# An antibody Fv against a helical surface of B9LUV3

The binder covers a largely helical surface of the target, UniProt B9LUV3, where an acid-rich stretch near the start of the chain lies beside another near its end. Every structure and outcome here is computed, with no affinity measurement behind it.

Target: MVSLGLVVARFNDSVTEPMAEAAREAATDRDAVIVDEVSVPGAYDSPLAADRLARRDDVDAVAVVGAIVTGDTDHDHVIASATADKLTQVSLDRDTPVTFGVSGPGMSGAEARERIDKGADAAEAAIDLADELD

Starting Fv: VH: QVQLVQSGAEVKKPGASVKVSCKGSGYTFTKYWMHWVRQAPGQRLEWIGEIYPGDSDTYYNQKFKGRVTLTVDISASTAYMELSSLRSEDTAVYYCARGRWVYHTGSYMDVWGQGTLVTVSS VL: DVVMTQSPLSLPVTPGEPASISCRSSQSLLHSRGNTYLSWYLQKPGQSPQLLIYGISNRFSGVPDRFSGSGSGTDFTLKISRVEAEDVGVYYCMQGTHQPYTFGQGTKVEIK

Predicted starting complex, target first:
């Protein structure tokens, strides 16, 4: 019924691959179809991939999964905010739901793994928005 | 074909450090977690920590409270565990073990090294 | 830390007979979306541990189908339908839901 595009960031694939697996499982559980997946180097590269998927006539919504693992720098916070802002802009420009499942900055490894569900949450939110705004 | 080969037995005095190596072969080193697990004589297995060579993501058992450091040398397909401020109760066989973290089955350790006996005695 | 408690700690068996090992956790091993991260290992005399079962019930490659795992929440079981001489050793359950990962005490299976 709902056709999803999925964007998966490769950075920190110890987290992002399980998040993508969770997203795929959530889509299957909702009888949605992932029509294409795009792999990008990092979360901050996802807006272009999301834009290309959102342009497709056969894509009803896009889910993005990525990780931003903080060190002692403000760089990670800036990247997370910029990525979220640009993904929101893609959604508005393409009139297509775009959700962002991110394992956020400042998170310990144990917390990161408990947040793998954010991949599933992003897929479910994308499906919910596609259904509600139909 | 997948093998983990560890460095040889060590005898140390209290207060010293030990660095155990674990060389992986027969698989893509950067795509699997490397775990470290120890077993004191007659005791249960005890998880020390894990490192993902692909991105250096590392998690430690808090019991070791900054005494353990896990590192990798990707070019040599080798993982290292360094344990400092050794005590007699650190006497154990130390294993490396390869594993994956998979969303629906979690973390599991599918290939184990032969073990490295570390003896701490005065 | 999550405490894993195995029962029995010693299990003498007659070859060809079934065996059952219990493992209980001090906390639910259910991850937030229903996954449970419980595995079983066998340490044969003088050897490193080897994986038998992961994700409660999935047999690892090469593990005979006489081994089966089951359970949920806090209670888990490993069954051996017909024990063979090669099955002797110490069996450990491990939880991987909560860090640090923790093992049970071990169950020593030996021939009567």
């Amino acid at each position: 019924m709902v056709s999803l595009g999925l964007v998966v960031a490769r950075f920190n694939d110890s987290v992002t691959e399980p998040m993508a697996e969770a997203a795929r499982e959530a889509a299957t559980d909702r009888d949605a179809v992932i029509v294409d997946e795009v792999s990008v180097p990092g979360a901050y590269d996802s807006p272009l991939a999301a834009d290309r998927l959102a342009r497709r006539d056969d894509v009803d919504a896009v889910a993005v999964v990525g990780a931003i693992v903080t060190g002692d720098t403000d760089h990670d916070h800036v990247i997370a905010s910029a990525t979220a802002d640009k993904l929101t802009q893609v959604s508005l420009d393409r009139d297509t739901p775009v959700t962002f499942g991110v394992s956020g900055p400042g998170m310990s490894g144990a917390e990161a793994r408990e947040r793998i569900d954010k991949g599933a949450d992003a897929a479910e939110a994308a499906i919910d928005l596609a259904d509600e705004l139909d | 074909q997948v093998q983990l080969v560890q460095s040889g037995a060590e005898v140390k005095k209290p207060g010293a450090s030990v660095k155990v190596s674990c060389k992986g072969s027969g698989y893509t080193f950067t795509k699997y977690w490397m775990h470290w697990v120890r077993q004191a004589p007659g005791q249960r297995l005890e998880w020390i920590g894990e490192i993902y060579p692909g991105d250096s993501d590392t998690y430690y058992n808090q019991k070791f409270k900054g005494r353990v450091t896990l590192t990798v040398d990707i070019s040599a397909s080798t993982a290292y565990m360094e344990l400092s401020s050794l005590r007699s109760e650190d006497t154990a066989v130390y294993y490396c073990a390869r594993g994956r973290w998979v969303y629906h089955t979690g973390s599991y350790m599918d290939v184990w090294g032969q073990g490295t006996l570390v003896t701490v005695s005065s | 830390d999550v405490v894993m408690t195995q029962s029995p700690l010693s299990l003498p068996v007659t070859p060809g007979e079934p065996a059952s090992i219990s493992c209980r956790s001090s906390q639910s091993l259910l991850h937030s979306r229903g996954n449970t991260y419980l595995s079983w290992y066998l340490q044969k005399p003088g050897q490193s541990p080897q994986l038998l079962i992961y994700g409660i019930s999935n047999r690892f490659s090469g593990v005979p189908d006489r081994f089966s795992g089951s359970g949920s929440g806090t209670d888990f079981t490993l069954k051996i339908s017909r024990v063979e001489a090669e099955d002797v050793g110490v069996y450990y359950c491990m939880q991987g839901t909560h860090q640090p990962y923790t093992f049970g005490q071990g169950t020593k299976v030996e021939i009567k």

Numbering runs sequentially along each chain. Initially, CDR-H1 and CDR-H2 meet target Asn12 to Ser14, CDR-H3 lays aromatic rings across both stretches, and CDR-L1 faces target Asp117, Asp121 and Glu124. Both VH and VL reach target Arg113.

## Round 1

Changing VH glutamate 50 to asparagine and tyrosine 59 to lysine (CDR-H2), with VL serine 32 to glutamate (CDR-L1), greatly reduces predicted binding. Originally, VH Glu50 pairs with target Arg113, VH Tyr59 rests against target Gly109 and Arg113, and VL Ser32 hydrogen-bonds to target Asp117. The variant cannot be placed reliably, so repulsion between like charges is only a plausible explanation. The starting Fv remains the working design.

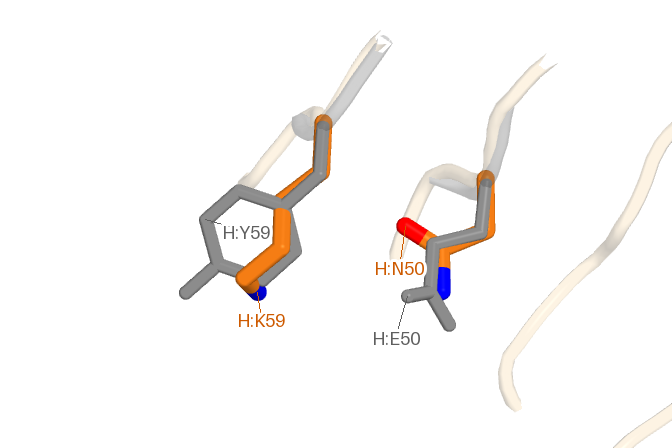
VH tyrosine 59 to lysine and glutamate 50 to asparagine are overlaid on the new pose, old side chains gray and new orange, with no target residue (otherwise blue) near enough to draw. These views use one predicted model apiece and draw its polar contacts as dashes; the text follows the consensus of the predictions, so the two can differ.

## Round 2

Together, VH histidine 104 to lysine (CDR-H3), VL arginine 59 to threonine (CDR-L2) and VL glutamine 99 to tryptophan (CDR-L3) improve predicted binding. VH Lys104 turns a glancing contact with target Glu25 into a salt bridge. VL Trp99 covers target Gly109, Ala110 and Ala112, whose small size may admit a broad ring, whereas glutamine only grazed the surface. VL position 59 has no lasting contact either way. Either new interaction could explain the gain, and all three substitutions carry forward.

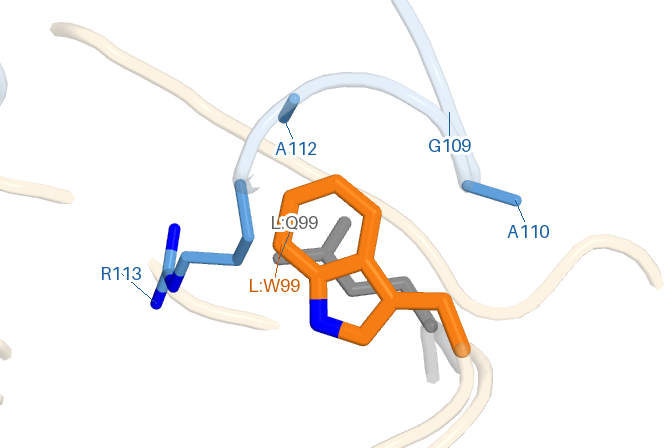
VL glutamine 99 to tryptophan is shown with target Gly109, Ala110, Ala112 and Arg113.

## Round 3

With VL threonine 59 to arginine and tryptophan 99 to tyrosine, predicted binding is essentially unchanged. VL Arg59 stays off the interface. VL Tyr99 still touches target Gly109 but exchanges the alanine contacts for packing and a hydrogen bond with target Arg113, apparently an even trade. Neither substitution is kept.

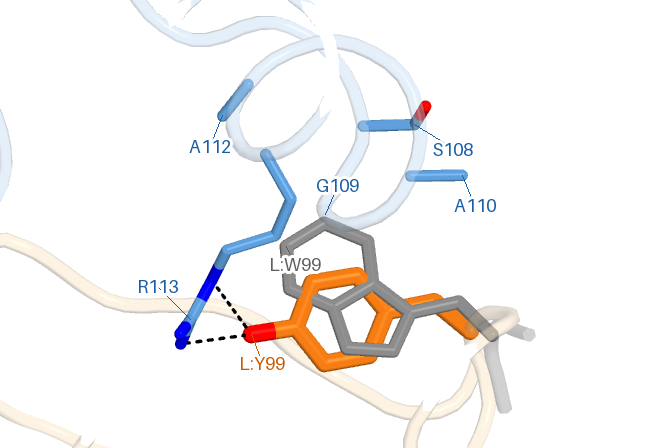
VL tryptophan 99 to tyrosine appears beside target Gly109, Ala110, Ala112 and Arg113.

## Round 4

VH tryptophan 101 to glutamate and lysine 104 to arginine (CDR-H3), plus VL tyrosine 101 to aspartate (CDR-L3), are predicted to diminish binding sharply. In the working design, VH Trp101 lies against target Pro18, Arg113 and Ile116, VH Lys104 pairs with target Glu25, and VL Tyr101 hydrogen-bonds to target Arg113. No dependable model of the new complex emerges. The acids probably cannot replace the rings, even near an arginine, and the set is dropped.

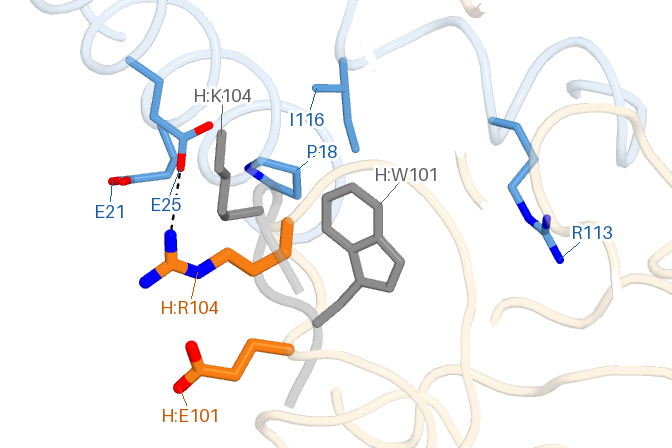
VH lysine 104 to arginine and tryptophan 101 to glutamate appear with target Pro18, Glu21, Glu25, Arg113 and Ile116.

## Round 5

VL histidine 31 to tyrosine (CDR-L1), with histidine 98 to lysine and tryptophan 99 to tyrosine (CDR-L3), leaves predicted binding about level. Where histidine only brushed target Arg113 and Asp117, VL Tyr31 packs against both and bonds to the arginine's backbone. VL Tyr99 also engages that arginine, while VL position 98 remains uninvolved. VL Arg33 gains a salt bridge to target Asp117, but VH Lys104 loses its own to target Glu25, perhaps offsetting the gains. The working design stands.

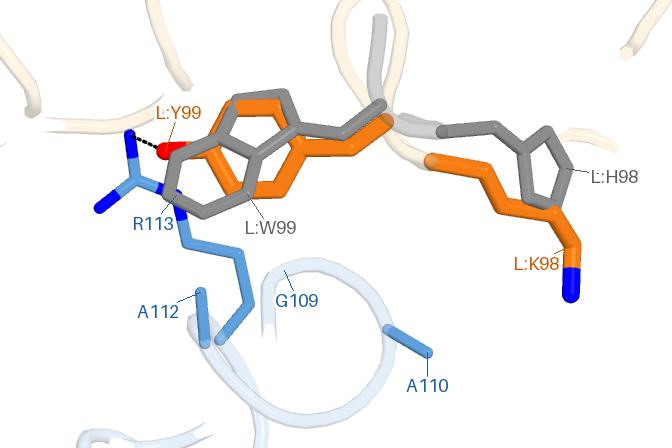
VL tryptophan 99 to tyrosine and histidine 98 to lysine are drawn with target Gly109, Ala110, Ala112 and Arg113.

## Round 6

In CDR-H2, VH glutamate 50 to aspartate, aspartate 55 to glutamine and tyrosine 59 to phenylalanine reduce predicted binding. VH Asp50 loses the salt bridge to target Arg113, plausibly because it is shorter. VH Gln55 still contacts target Asn12 to Ser14. VH Phe59, lacking a hydroxyl, gives up a hydrogen bond to target Arg115 and shifts from target Ala112 to Met107. VH Trp33, Trp101 and Lys104 also lose packing, for which new VL hydrogen bonds apparently do not compensate. Nothing carries forward.

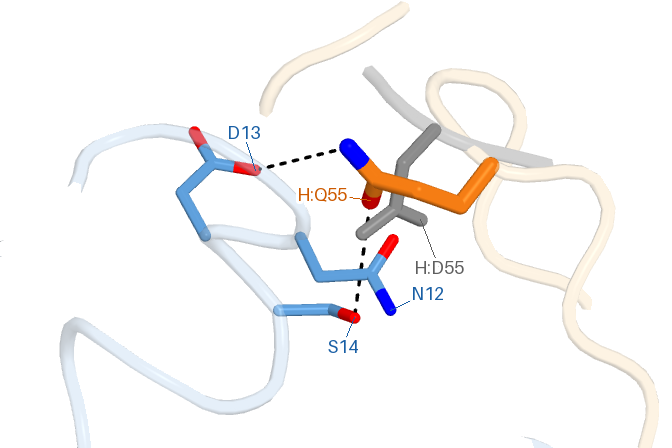
VH aspartate 55 to glutamine is shown beside target Asn12, Asp13 and Ser14.

## Round 7

VL histidine 31 to tyrosine and asparagine 35 to lysine (CDR-L1), with VL tryptophan 99 to tyrosine, are predicted to boost binding. From a previously idle position, VL Lys35 takes over the salt bridge to target Glu25 from VH Lys104. VL Tyr31 bonds to the backbone of target Glu114, and VL Tyr99 engages target Arg113. Round 5 had both tyrosines without a gain, suggesting that VL Lys35 helps here, although that round also altered VL position 98. This becomes the working design.

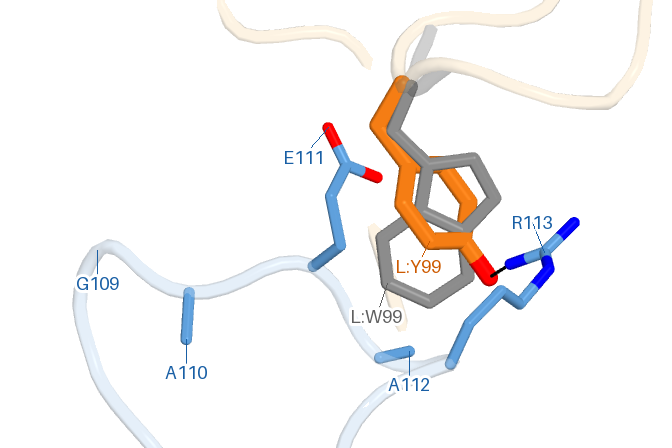
VL tryptophan 99 to tyrosine appears with target Gly109 through Arg113.

## Round 8

Combining VH valine 102 to threonine (CDR-H3) with VL lysine 35 to asparagine and threonine 59 to arginine reduces predicted binding. Either residue at VH position 102 merely skims target Glu21, and VL position 59 remains out of contact. Losing the VL salt bridge to target Glu25 may contribute, even though VL Arg33 gains one to target Asp117. The variant is set aside.

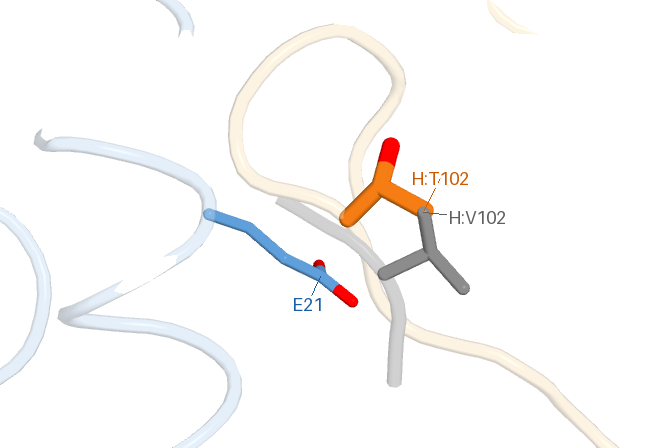
VH valine 102 to threonine is drawn beside target Glu21.

## Round 9

After VH aspartate 55 to alanine (CDR-H2) and VL arginine 33 to tyrosine (CDR-L1), predicted binding is greatly reduced. Alanine lacks the polar side chain that aspartate offers target Ser14, and tyrosine cannot reproduce arginine's salt bridges to target Asp121 and Glu124. Either loss could matter, but the new pose is too uncertain to interpret. Both substitutions are discarded.

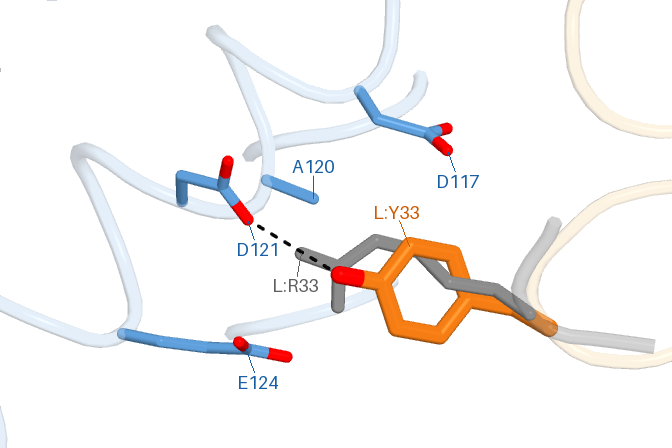
VL arginine 33 to tyrosine is shown with target Asp117, Ala120, Asp121 and Glu124.

## Round 10

VH aspartate 57 to glutamate (CDR-H2) joins VL lysine 35 to asparagine and threonine 59 to arginine, and predicted binding is roughly unchanged. As in round 8, VL loses its salt bridge to target Glu25 and gains one to Asp117. The longer VH Glu57 swaps a hydrogen bond to target Ser14 for a salt bridge to target Arg115, which may make up the difference. The working design is retained.

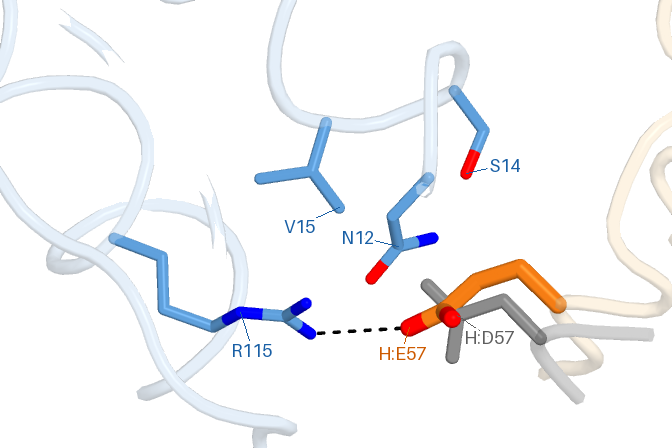
VH aspartate 57 to glutamate appears with target Asn12, Ser14, Val15 and Arg115.

## Round 11

VH valine 102 to threonine, VL tyrosine 31 to tryptophan (CDR-L1) and VL glycine 96 to serine (CDR-L3) improve predicted binding. VL Trp31 trades the bond to the target Glu114 backbone for packing against target Arg113, while VL Tyr99 moves from that arginine to target Gly109. VL Ser96 preserves a backbone hydrogen bond to the arginine, and VH Thr102 still only skims target Glu21. A broad indole suits arginine's flat charged group, making tryptophan a plausible but unisolated contributor. All three enter the working design.

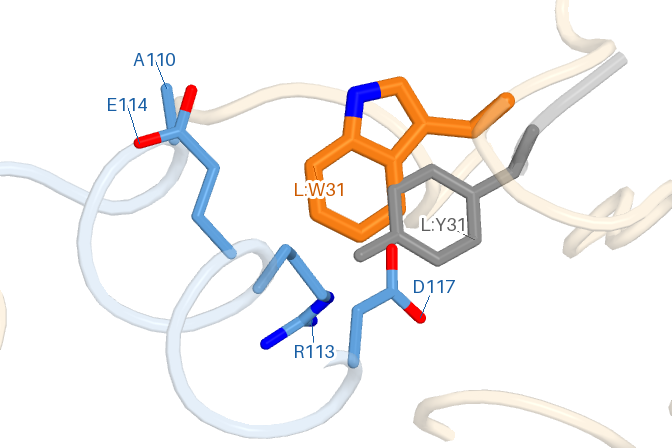
VL tyrosine 31 to tryptophan is shown with target Ala110, Arg113, Glu114 and Asp117.

## Round 12

With VH lysine 31 to serine (CDR-H1) and aspartate 57 to asparagine, predicted binding holds about steady. Target Asp13 loses its salt bridge to VH Lys31 and its contacts with VH Tyr52, while VH Asn57 maintains the bond to target Ser14. Gains elsewhere, including a restored salt bridge from VH Glu50 to target Arg113, may compensate. Neither substitution is adopted.

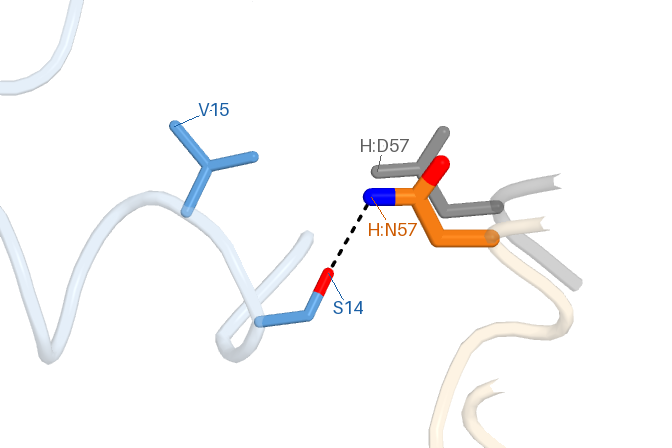
VH aspartate 57 to asparagine is drawn with target Ser14 and Val15.

## Round 13

Pairing VH aspartate 57 to asparagine with VH arginine 100 to tyrosine (CDR-H3) leaves predicted binding much the same. The hydrogen bond to target Ser14 survives, so it seems not to need a charge, and neither residue at VH position 100 holds a target contact. The working design stays.

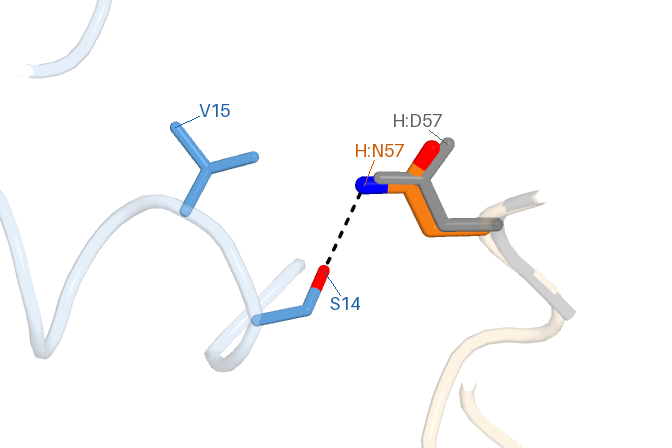
VH aspartate 57 to asparagine appears beside target Ser14 and Val15.

## Round 14

Alone, VL serine 96 to histidine (CDR-L3) makes little difference to predicted binding. Its backbone hydrogen bond to target Arg113 fades to a marginal contact. Added contacts, including VH Asp55 with target Asn12 and VH Tyr59 with target Gly109, may balance this. Serine is kept.

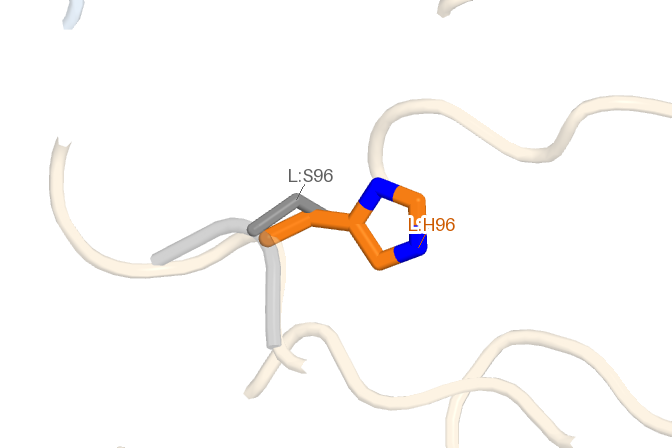
VL serine 96 to histidine is shown with no target residue close enough to draw.

## Round 15

Under VH aspartate 57 to asparagine and arginine 100 to tyrosine, plus VL threonine 97 to tyrosine (CDR-L3), predicted binding is effectively unchanged. VL Tyr97 bonds to target Arg113 through its backbone, VH Asn57 adds packing against target Met107, and VL Trp31 reaches target Ile116 and Asp117. However, VH Trp101 and VL Tyr101 release the arginine, so contacts appear mainly redistributed. The set is not adopted.

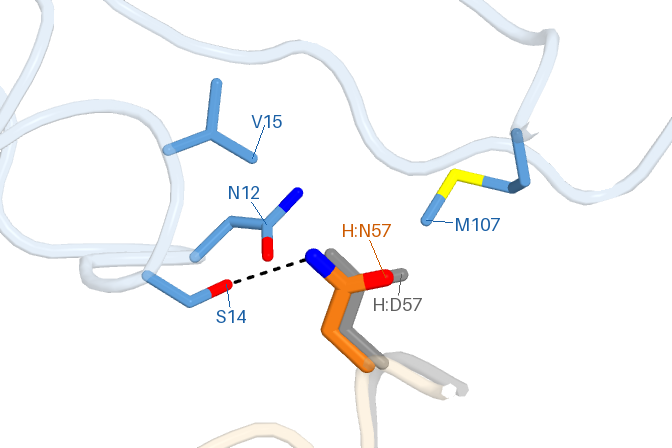
VH aspartate 57 to asparagine is drawn with target Asn12, Ser14, Val15 and Met107.

## What the predictions favor

The round 11 design is the best overall, with predicted binding greatly improved over the start and an interface modelled with moderate confidence. It carries VH Thr102 and Lys104, and VL Trp31, Lys35, Thr59, Ser96 and Tyr99.

Final Fv: VH: QVQLVQSGAEVKKPGASVKVSCKGSGYTFTKYWMHWVRQAPGQRLEWIGEIYPGDSDTYYNQKFKGRVTLTVDISASTAYMELSSLRSEDTAVYYCARGRWTYKTGSYMDVWGQGTLVTVSS VL: DVVMTQSPLSLPVTPGEPASISCRSSQSLLWSRGKTYLSWYLQKPGQSPQLLIYGISNTFSGVPDRFSGSGSGTDFTLKISRVEAEDVGVYYCMQSTHYPYTFGQGTKVEIK

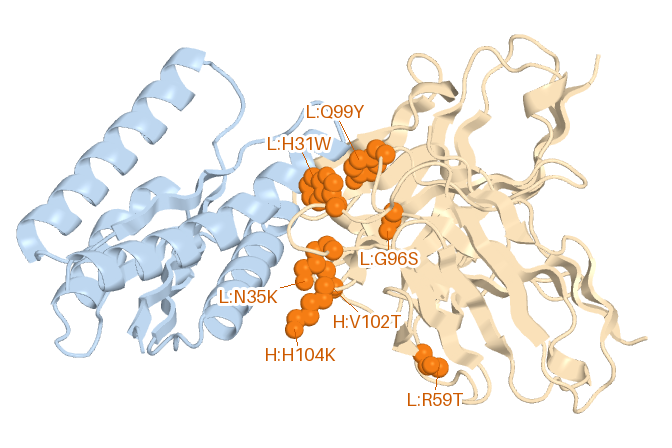
The final complex shows the target in pale blue and the binder in pale orange, with side chains that differ from the start as orange spheres.

The predictions favor an aromatic center: VH Trp101 and Tyr103 across target Pro18, Ala22 and Ile116, and VL Trp31, Tyr99 and Tyr101 around target Gly109 and Arg113. Beside it, they favor positive side chains facing acids, with VL Arg33 at target Asp121 and Glu124, and a lysine reaching target Glu25, though that bridge appears replaceable. Target Ser14 suits hydrogen-bonding partners at VH positions 55 and 57, and the latter need not be charged.

The cautions all come from combined substitutions. The predictions argue against replacing central rings with acids, putting like charges opposite target Arg113 or Asp117, shortening VH Glu50 while altering its CDR-H2 neighbors, and removing VH Asp55 and VL Arg33 together.